The target is the FAD assembly factor SdhE from Psychrobacter arcticus.

Target sequence: MTINNQPEPTNEQRRIIYQARRGLKELDFYFEPYIKELYLTAEAAEQESFAQMLTHEDPDLLDYFTNQSRPEDDAMWALVNKIKTWRHSKSLS

Starting antibody Fv, with its heavy chain (HC) and light chain (LC) each numbered sequentially: VH: EVQLVQSGAEVKKPGESLKISCKGSGYIFDDLRIGWVRQMPGKGLEWMGLIIFEYLVSEYSPSFQGQVTISADKSITTAYLQWSSLKASDTAMYYCARIVSGISDRYDSWGQGTLVTVSS VL: DIVMTQTPLSSPVTLGQPASISCRSSQSLLVFGRISLLSWLQQRPGQPPRLLIYEASNRASGVPDRFSGSGAGTDFTLKISRVEAEDVGVYYCMQTLLKPPTFGGGTKVEIK

Backbone model:
């Protein structure tokens, strides 16, 4: 009995949401639940870390999500793993 | 089950504007996604773009970017495809389809199509 | 863009006999190590497309088991084990790995 109450995104947050749409299904699969449910209510530091993650190229991002490599920044790596965990929690439905 | 009902056939002249619609009904998930597909007379299928209702985010094939506008009205569960200035080459059948997004994208429900004829 | 190539362009078939349609992609459609993002659509004369197969081999709801999909990576096949009159139409493969999704050119199945 949970009501998702997502705030209306700012123009900058809309830009980030657009950038999270990579057009490659593997990445979109991971980013979509995070954008839909977590991004807008995340702490500012997490939102900034996500914005920085999106500046990485798609091959690098794929390597992160497939555990072939990790980003140098520890907070960004924690965020990658949070996104993966959240995506997999949603696939049951 | 989701049903998609499109607006009726259109006969237009070059230079005129047009907005066609795709209305969804039935049980719909929290996140409705509608894609638009063009089929020119006697030809195959071409993906034009989609809209994600939750954020009203539209995406376009590069071939159609700047040529059409995809939009939606969440309150009536309706997606739109519109032209500001039609060309004769826009004569085609236009389909909308629901996209169920998961590990794969499934185009699992299709509208009946809207025939657009553009001629002098 | 990922180019999807279908063969044959036309497949005339005797009722009750099998039909086989090939689709090849210009790059691998394999994701997550094991899933190919290839769908098959059927378009009967005068009708909208209908989803038959997704993920190369999974039948969509309500699709008869005479339709089967196989293949992975770049080479895919749709088979109709016993063609019925209602199977007349054009069949399209469709990739959903990379935007824009792209379709094969279509294969017309017709009764001879």
């Amino acid at each position: 009995m949970t009501i998702n109450n997502q705030p209306e995104p700012t123009n900058e947050q809309r830009r980030i949401i657009y950038q999270a749409r990579r057009g490659l299904k593997e990445l979109d699969f991971y980013f979509e639940p995070y954008i839909k449910e977590l991004y807008l209510t995340a702490e500012a530091a997490e939102q900034e870390s996500f914005a920085q993650m999106l500046t990485h190229e798609d091959p690098d991002l794929l390597d992160y999500f497939t555990n072939q490599s990790r980003p140098e920044d520890d907070a960004m790596w924690a965020l990658v793993n949070k996104i993966k965990t959240w995506r997999h929690s949603k696939s049951l439905s | 089950e989701v049903q998609l009902v499109q607006s009726g056939a259109e006969v237009k002249k070059p230079g005129e504007s047009l907005k066609i619609s795709c209305k969804g009904s039935g049980y719909i998930f929290d996140d409705l996604r509608i894609g638009w597909v063009r089929q020119m007379p006697g030809k195959g299928l071409e993906w034009m773009g989609l809209i994600i209702f939750e954020y009203l985010v539209s995406e376009y094939s590069p071939s159609f970017q700047g040529q059409v506008t995809i939009s939606a009205d969440k309150s009536i569960t309706t997606a739109y495809l519109q032209w500001s200035s039609l060309k004769a080459s826009d004569t085609a059948m236009y389909y909308c389809a629901r996209i169920v997004s998961g590990i794969s994208d499934r185009y699992d429900s299709w509208g009946q199509g809207t025939l657009v004829t553009v001629s002098s | 863009d990922i180019v999807m190539t279908q063969t044959p362009l036309s497949s005339p078939v005797t009722l009750g006999q099998p039909a086989s349609i090939s689709c090849r992609s210009s790059q691998s459609l394999l994701v997550f190590g094991r899933i190919s993002l290839l769908s098959w659509l059927q378009q009967r004369p005068g009708q909208p497309p209908r989803l038959l197969i997704y993920e190369a081999s999974n039948r969509a709801s309500g699709v008869p088991d005479r339709f089967s999909g196989s293949g992975a990576g770049t080479d895919f096949t749709l088979k109709i084990s016993r063609v019925e009159a209602e199977d007349v139409g054009v069949y399209y493969c469709m990739q959903t790995l990379l935007k824009p999704p792209t379709f094969g050119g279509g294969t017309k199945v017709e009764i001879k």

All structures and binding outcomes here are computed predictions rather than measurements.

## Mutant 1: HC 103, LC 98

Is HC p.Ile103Asp + LC p.Leu98Thr worth making? Probably not; binding is predicted to fall.

HC Ile103 rests against target Phe29, which aspartate only grazes. LC Thr98 trades leucine's packing on target Leu24 for a hydrogen bond to the target's Gly23 backbone. Both mutations give up hydrophobic contact, a plausible reason for the loss.

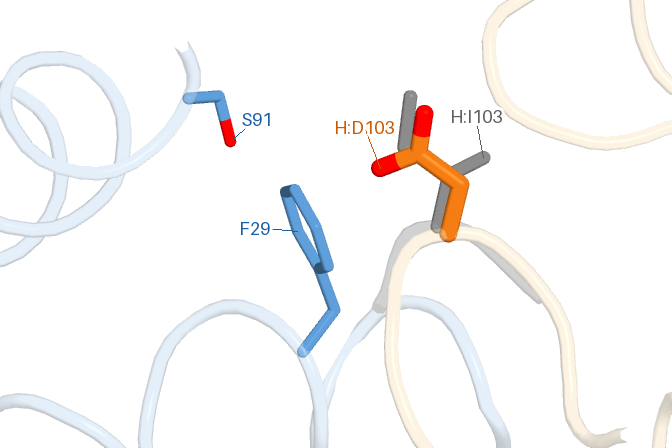
HC p.Ile103Asp near target Phe29 and Ser91, with the old side chain gray, the new one orange and target residues blue. In every panel, a dashed line is a polar contact in that particular model; a bond that most other predictions lack is treated as absent in the text.

## Mutant 2: HC 55 and 99

Is the HC p.Tyr55Trp + HC p.Ile99Val mutant a stronger binder? Yes, it is predicted to be stronger, and it becomes the parent.

In CDR-H2, tryptophan still lies against target Ile35 and Lys36, but loses tyrosine's hydrogen bonds to their backbones and its contact with target Ile17. Neither residue at HC 99 steadily touches the target. The contacts don't explain the gain.

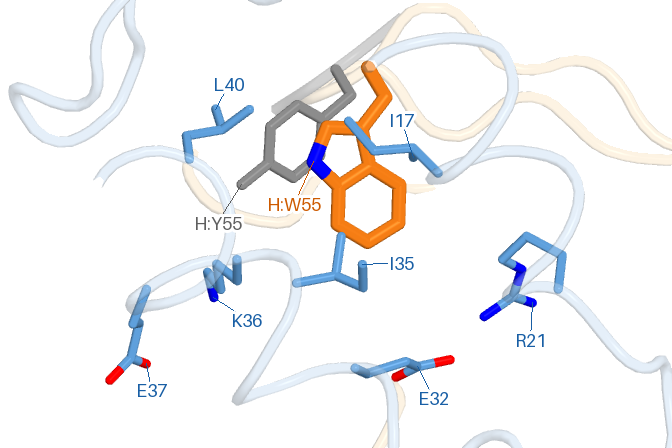
HC p.Tyr55Trp among target residues including Ile17, Ile35 and Lys36.

## Mutant 3: HC 33, LC 98

How does HC p.Arg33Glu + LC p.Leu98Met affect the favorability of binding? It drops sharply in the prediction.

In CDR-H1, HC Arg33 forms a salt bridge with target Glu32, despite sitting near target Arg21, while LC Leu98 meets target Leu24. Glutamate could turn that bridge into repulsion, but the mutant cannot be placed reliably, so its contacts are unknown.

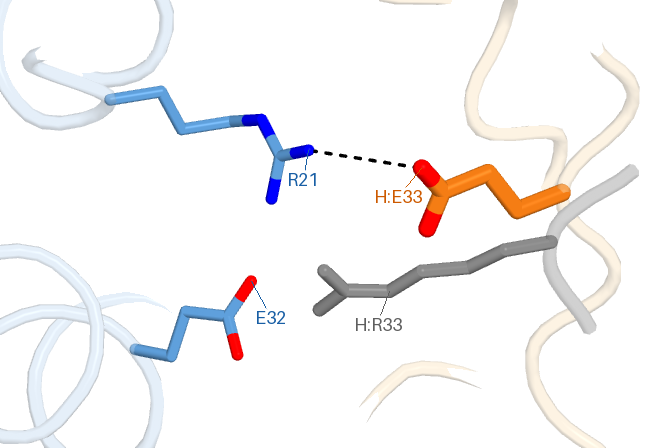
HC p.Arg33Glu with target Arg21 and Glu32.

## Mutant 4: HC 29, LC 97

HC p.Phe29Trp + LC p.Leu97Asn: keep or toss? Either, as predicted binding hardly moves. The parent stays.

LC Asn97 gives up packing on target Leu24 but preserves the backbone-to-backbone hydrogen bond with target Lys25, which needs no particular side chain. HC 29 has little contact before or after.

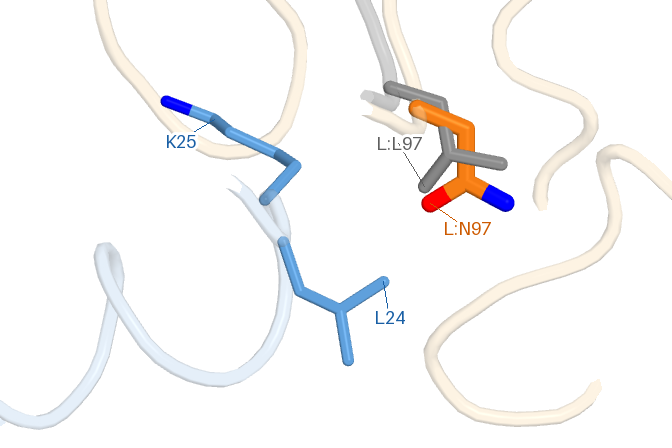
LC p.Leu97Asn beside target Leu24 and Lys25.

## Mutant 5: HC 29 and 55

What's the verdict on HC p.Phe29Asp + HC p.Trp55Tyr? Unfavorable, with weaker binding expected.

Tyrosine recovers its hydrogen bonds to the backbones of target Ile35 and Lys36, while HC Val57 loses contact with target Tyr18. HC Phe29 only brushes the target, so any cost of aspartate there may come from unsettling CDR-H1 itself.

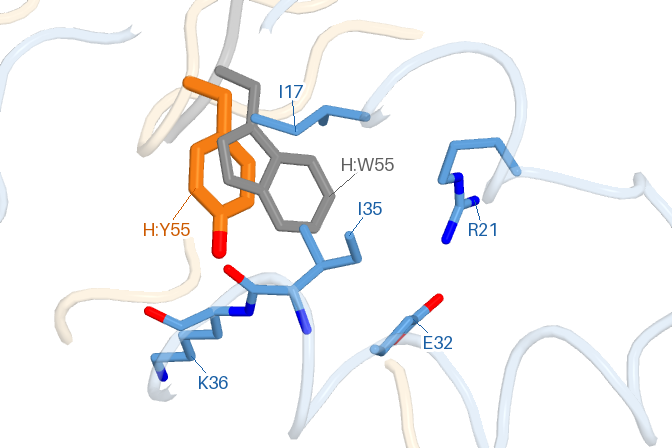
HC p.Trp55Tyr with target Ile17, Arg21, Glu32, Ile35 and Lys36.

## Mutant 6: HC 52, LC 98

Is the binder worse than the parent after HC p.Ile52Asp + LC p.Leu98Phe? Yes, it is predicted to bind far worse.

HC Ile52 leans on target Arg21, and LC Leu98 on target Leu24. Aspartate might seem a natural partner for arginine, but it removes nonpolar surface, and phenylalanine may crowd its site. No trustworthy bound structure emerges to check either idea.

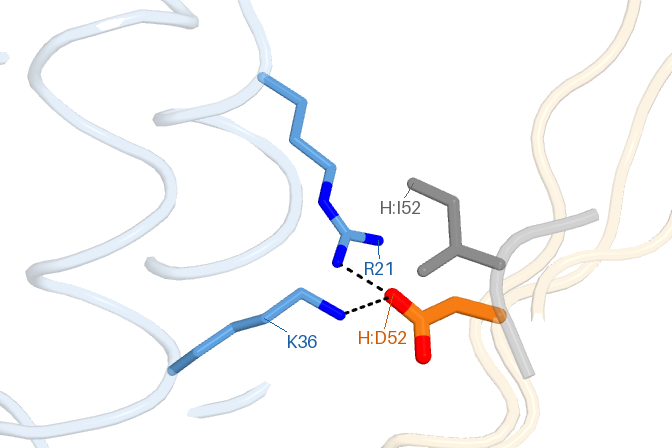
HC p.Ile52Asp near target Arg21 and Lys36.

## Mutant 7: LC 31 and 98

Is LC p.Val31Phe + LC p.Leu98Met worth a try? Probably, yes. A slight gain is predicted, making this the new parent.

In CDR-L1, valine reaches only target Glu26, whereas phenylalanine spreads across target Lys25, Glu26 and Phe29. Neighboring LC Phe32 picks up target Thr66. This broader packing may just outweigh the losses: LC Met98 only skims target Leu24, LC Leu97 leaves it, and HC Ile103 leaves target Phe29.

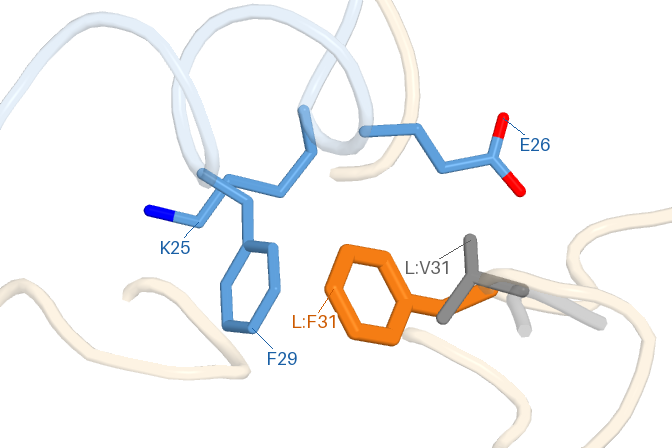
LC p.Val31Phe with target Lys25, Glu26 and Phe29.

## Mutant 8: HC 55, LC 60

Does HC p.Trp55Tyr + LC p.Ala60Phe make a stronger binder? No, it is expected to bind about as well, so the parent stands.

Either ring at HC 55 nestles against target Ile17 and Ile35. Tyrosine swaps packing on target Lys36 for a hydrogen bond to the target's Ile35 backbone, apparently an even trade. LC 60, in CDR-L2, makes no lasting contact either way.

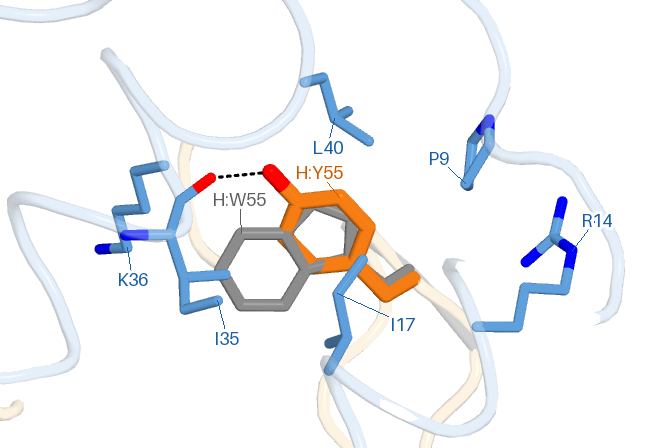
HC p.Trp55Tyr among target residues including Arg14, Ile17, Ile35 and Lys36.

## Mutant 9: HC 102, LC 30

What does HC p.Gly102Asp + LC p.Leu30Trp do to the favorability of binding? It is computed to be essentially unaffected, and neither mutation is kept.

HC 102, in CDR-H3, hydrogen-bonds to target Lys25 through its backbone, which aspartate also manages. LC 30 merely brushes target Glu26, whether leucine or tryptophan.

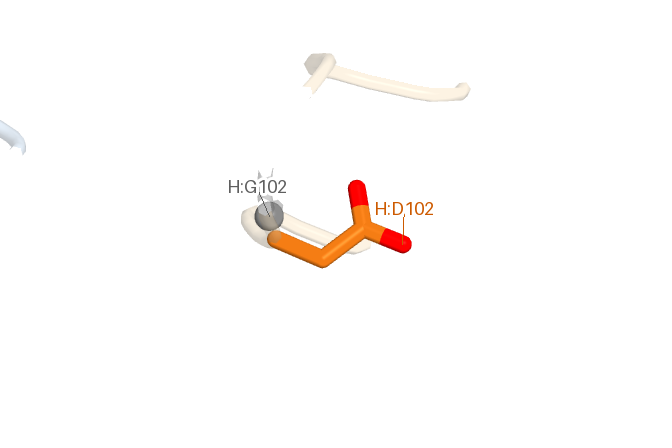
HC p.Gly102Asp, with no target residue close enough to draw.

## Mutant 10: HC 33 and 52

Keep or toss HC p.Arg33Gln + HC p.Ile52Trp? Toss; modeled binding worsens.

Tryptophan extends isoleucine's contact with target Arg21 to target Ile35 and Lys36. Neutral glutamine, however, cannot maintain the salt bridge to target Glu32. Perhaps the added packing fails to repay that loss, though the two effects aren't separated.

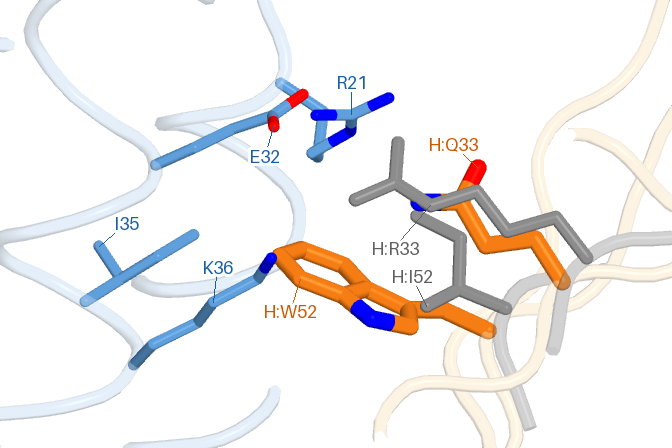
HC p.Arg33Gln + HC p.Ile52Trp with target Arg21, Glu32, Ile35 and Lys36.

## Mutant 11: HC 28 and 55

What's the verdict on HC p.Ile28Asn + HC p.Trp55Tyr? Neutral. Predicted binding is about the same, and the parent remains.

Neither residue at HC 28 engages the target consistently. Tyrosine covers target Ile17, Ile35 and Lys36 as tryptophan does, and its extra hydrogen bond to the target's Lys36 backbone brings no evident benefit.

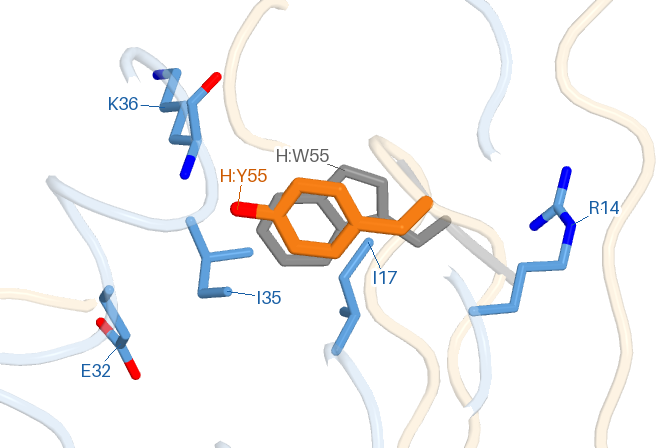
HC p.Trp55Tyr beside target Arg14, Ile17, Glu32, Ile35 and Lys36.

## Mutant 12: HC 55, LC 98

Does HC p.Trp55Tyr + LC p.Met98Leu leave the binder worse than the parent? No, it is predicted to bind similarly, and the parent is retained.

Leucine restores the packing on target Leu24 that methionine lacks. Tyrosine holds target Ile17 and Ile35, again exchanging packing on target Lys36 for hydrogen bonding to the target backbone. These differences seem to matter little overall.

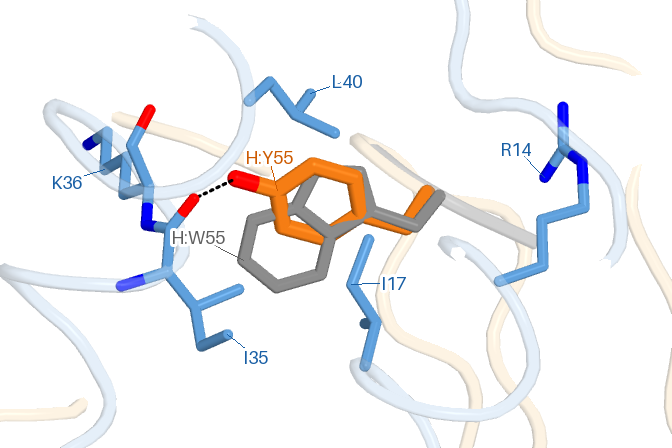
HC p.Trp55Tyr near target Arg14, Ile17, Ile35, Lys36 and Leu40.

## Mutant 13: HC 55, LC 98 again

Is HC p.Trp55Tyr + LC p.Met98Arg worth making? Probably, yes. A gain in binding is predicted, and this becomes the parent.

Where methionine makes only glancing contact, arginine lays its long side chain against target Leu24 and forms a salt bridge with target Glu26. Tyrosine keeps target Ile17 and Ile35 but releases Lys36. Mutant 12 differs only in having leucine at LC 98, so the credit points to arginine, probably for adding charge pairing to packing.

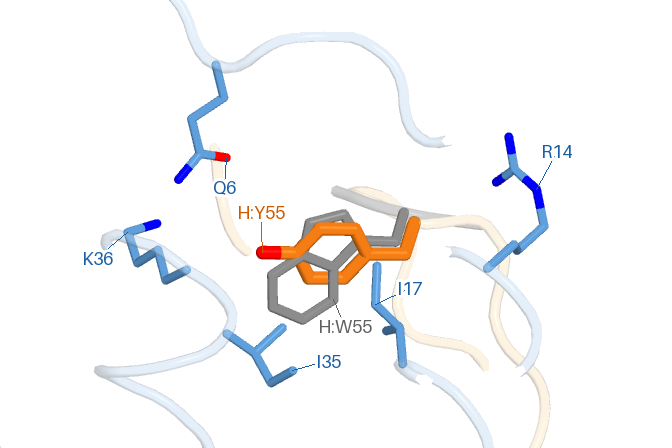
HC p.Trp55Tyr with target Gln6, Arg14, Ile17, Ile35 and Lys36.

## Mutant 14: HC 33, LC 98 again

Is the HC p.Arg33Lys + LC p.Arg98Tyr mutant a stronger binder? No, it is predicted to be weaker.

Lysine preserves the salt bridge to target Glu32. Tyrosine still meets target Leu24 but has no charge to offer target Glu26. That lost bridge is the likelier cause, although HC Ser101 also loses its hydrogen bond to target Lys25.

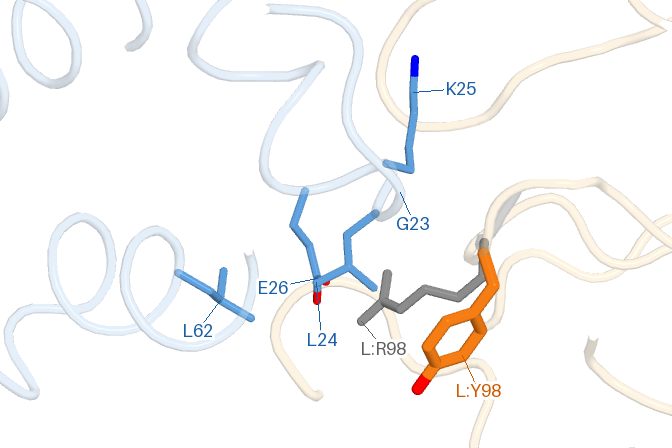
LC p.Arg98Tyr among target residues including Leu24, Lys25 and Glu26.

## Mutant 15: LC 31 and 32

How does the favorability of binding respond to LC p.Phe31Leu + LC p.Phe32Tyr? It is predicted to fall steeply.

Together, the parent's rings cover target Lys25, Glu26, Phe29, Tyr30 and Thr66. Leucine offers less surface, and tyrosine adds a hydroxyl that may be hard to bury. Since the still smaller valine is tolerated at LC 31, tyrosine is a reasonable suspect, but the mutant's placement is too uncertain to tell.

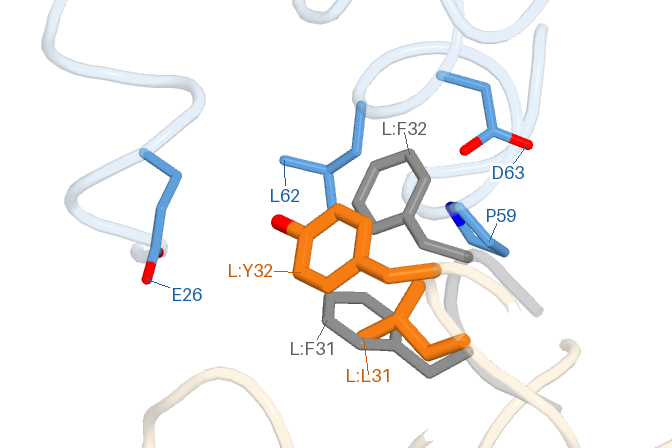
LC p.Phe31Leu + LC p.Phe32Tyr, with the parent overlaid on the new pose, near target Glu26, Pro59, Leu62 and Asp63.

## What SdhE wants from a binder

The best design is mutant 13, which differs from the start by HC p.Ile99Val + LC p.Val31Phe + LC p.Leu98Arg. It is predicted to bind far better than the starting antibody, with moderate confidence in the modeled interface.

Final sequence: VH: EVQLVQSGAEVKKPGESLKISCKGSGYIFDDLRIGWVRQMPGKGLEWMGLIIFEYLVSEYSPSFQGQVTISADKSITTAYLQWSSLKASDTAMYYCARVVSGISDRYDSWGQGTLVTVSS VL: DIVMTQTPLSSPVTLGQPASISCRSSQSLLFFGRISLLSWLQQRPGQPPRLLIYEASNRASGVPDRFSGSGAGTDFTLKISRVEAEDVGVYYCMQTLRKPPTFGGGTKVEIK

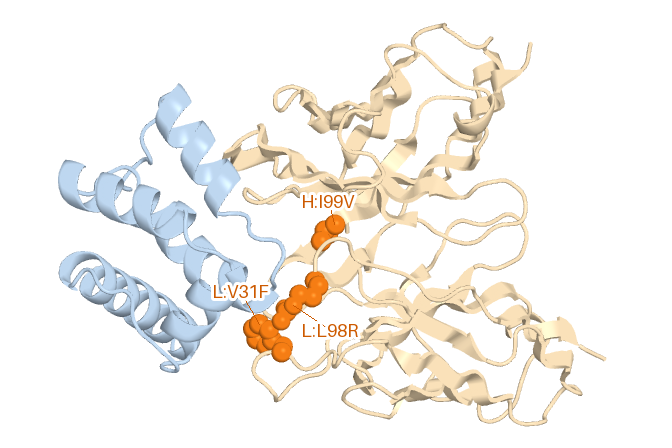
The final complex, with the target pale blue, the binder pale orange and side chains that differ from the start as orange spheres.

On the light chain, the predictions favor phenylalanines at LC 31 and 32, covering the helical surface around target Glu26 and Phe29. They also favor arginine at LC 98, which reaches both target Leu24 and Glu26. Backbone hydrogen bonds tie LC 97 and 99 to target Lys25 and Gly23, respectively.

On the heavy chain, they favor a positive charge at HC 33 facing target Glu32, isoleucine at HC 52 against target Arg21, and tyrosine or tryptophan at HC 55 over target Ile17 and Ile35. HC Glu59 and HC Asp105 form salt bridges with target Arg21 and Lys25, though no mutant tests them.

The changes to avoid are removing the positive charge at HC 33 or LC 98, placing aspartate at the hydrophobic HC 29, 52 or 103, and replacing both CDR-L1 phenylalanines. Each warning comes from paired mutations, so the blame on any single position remains tentative.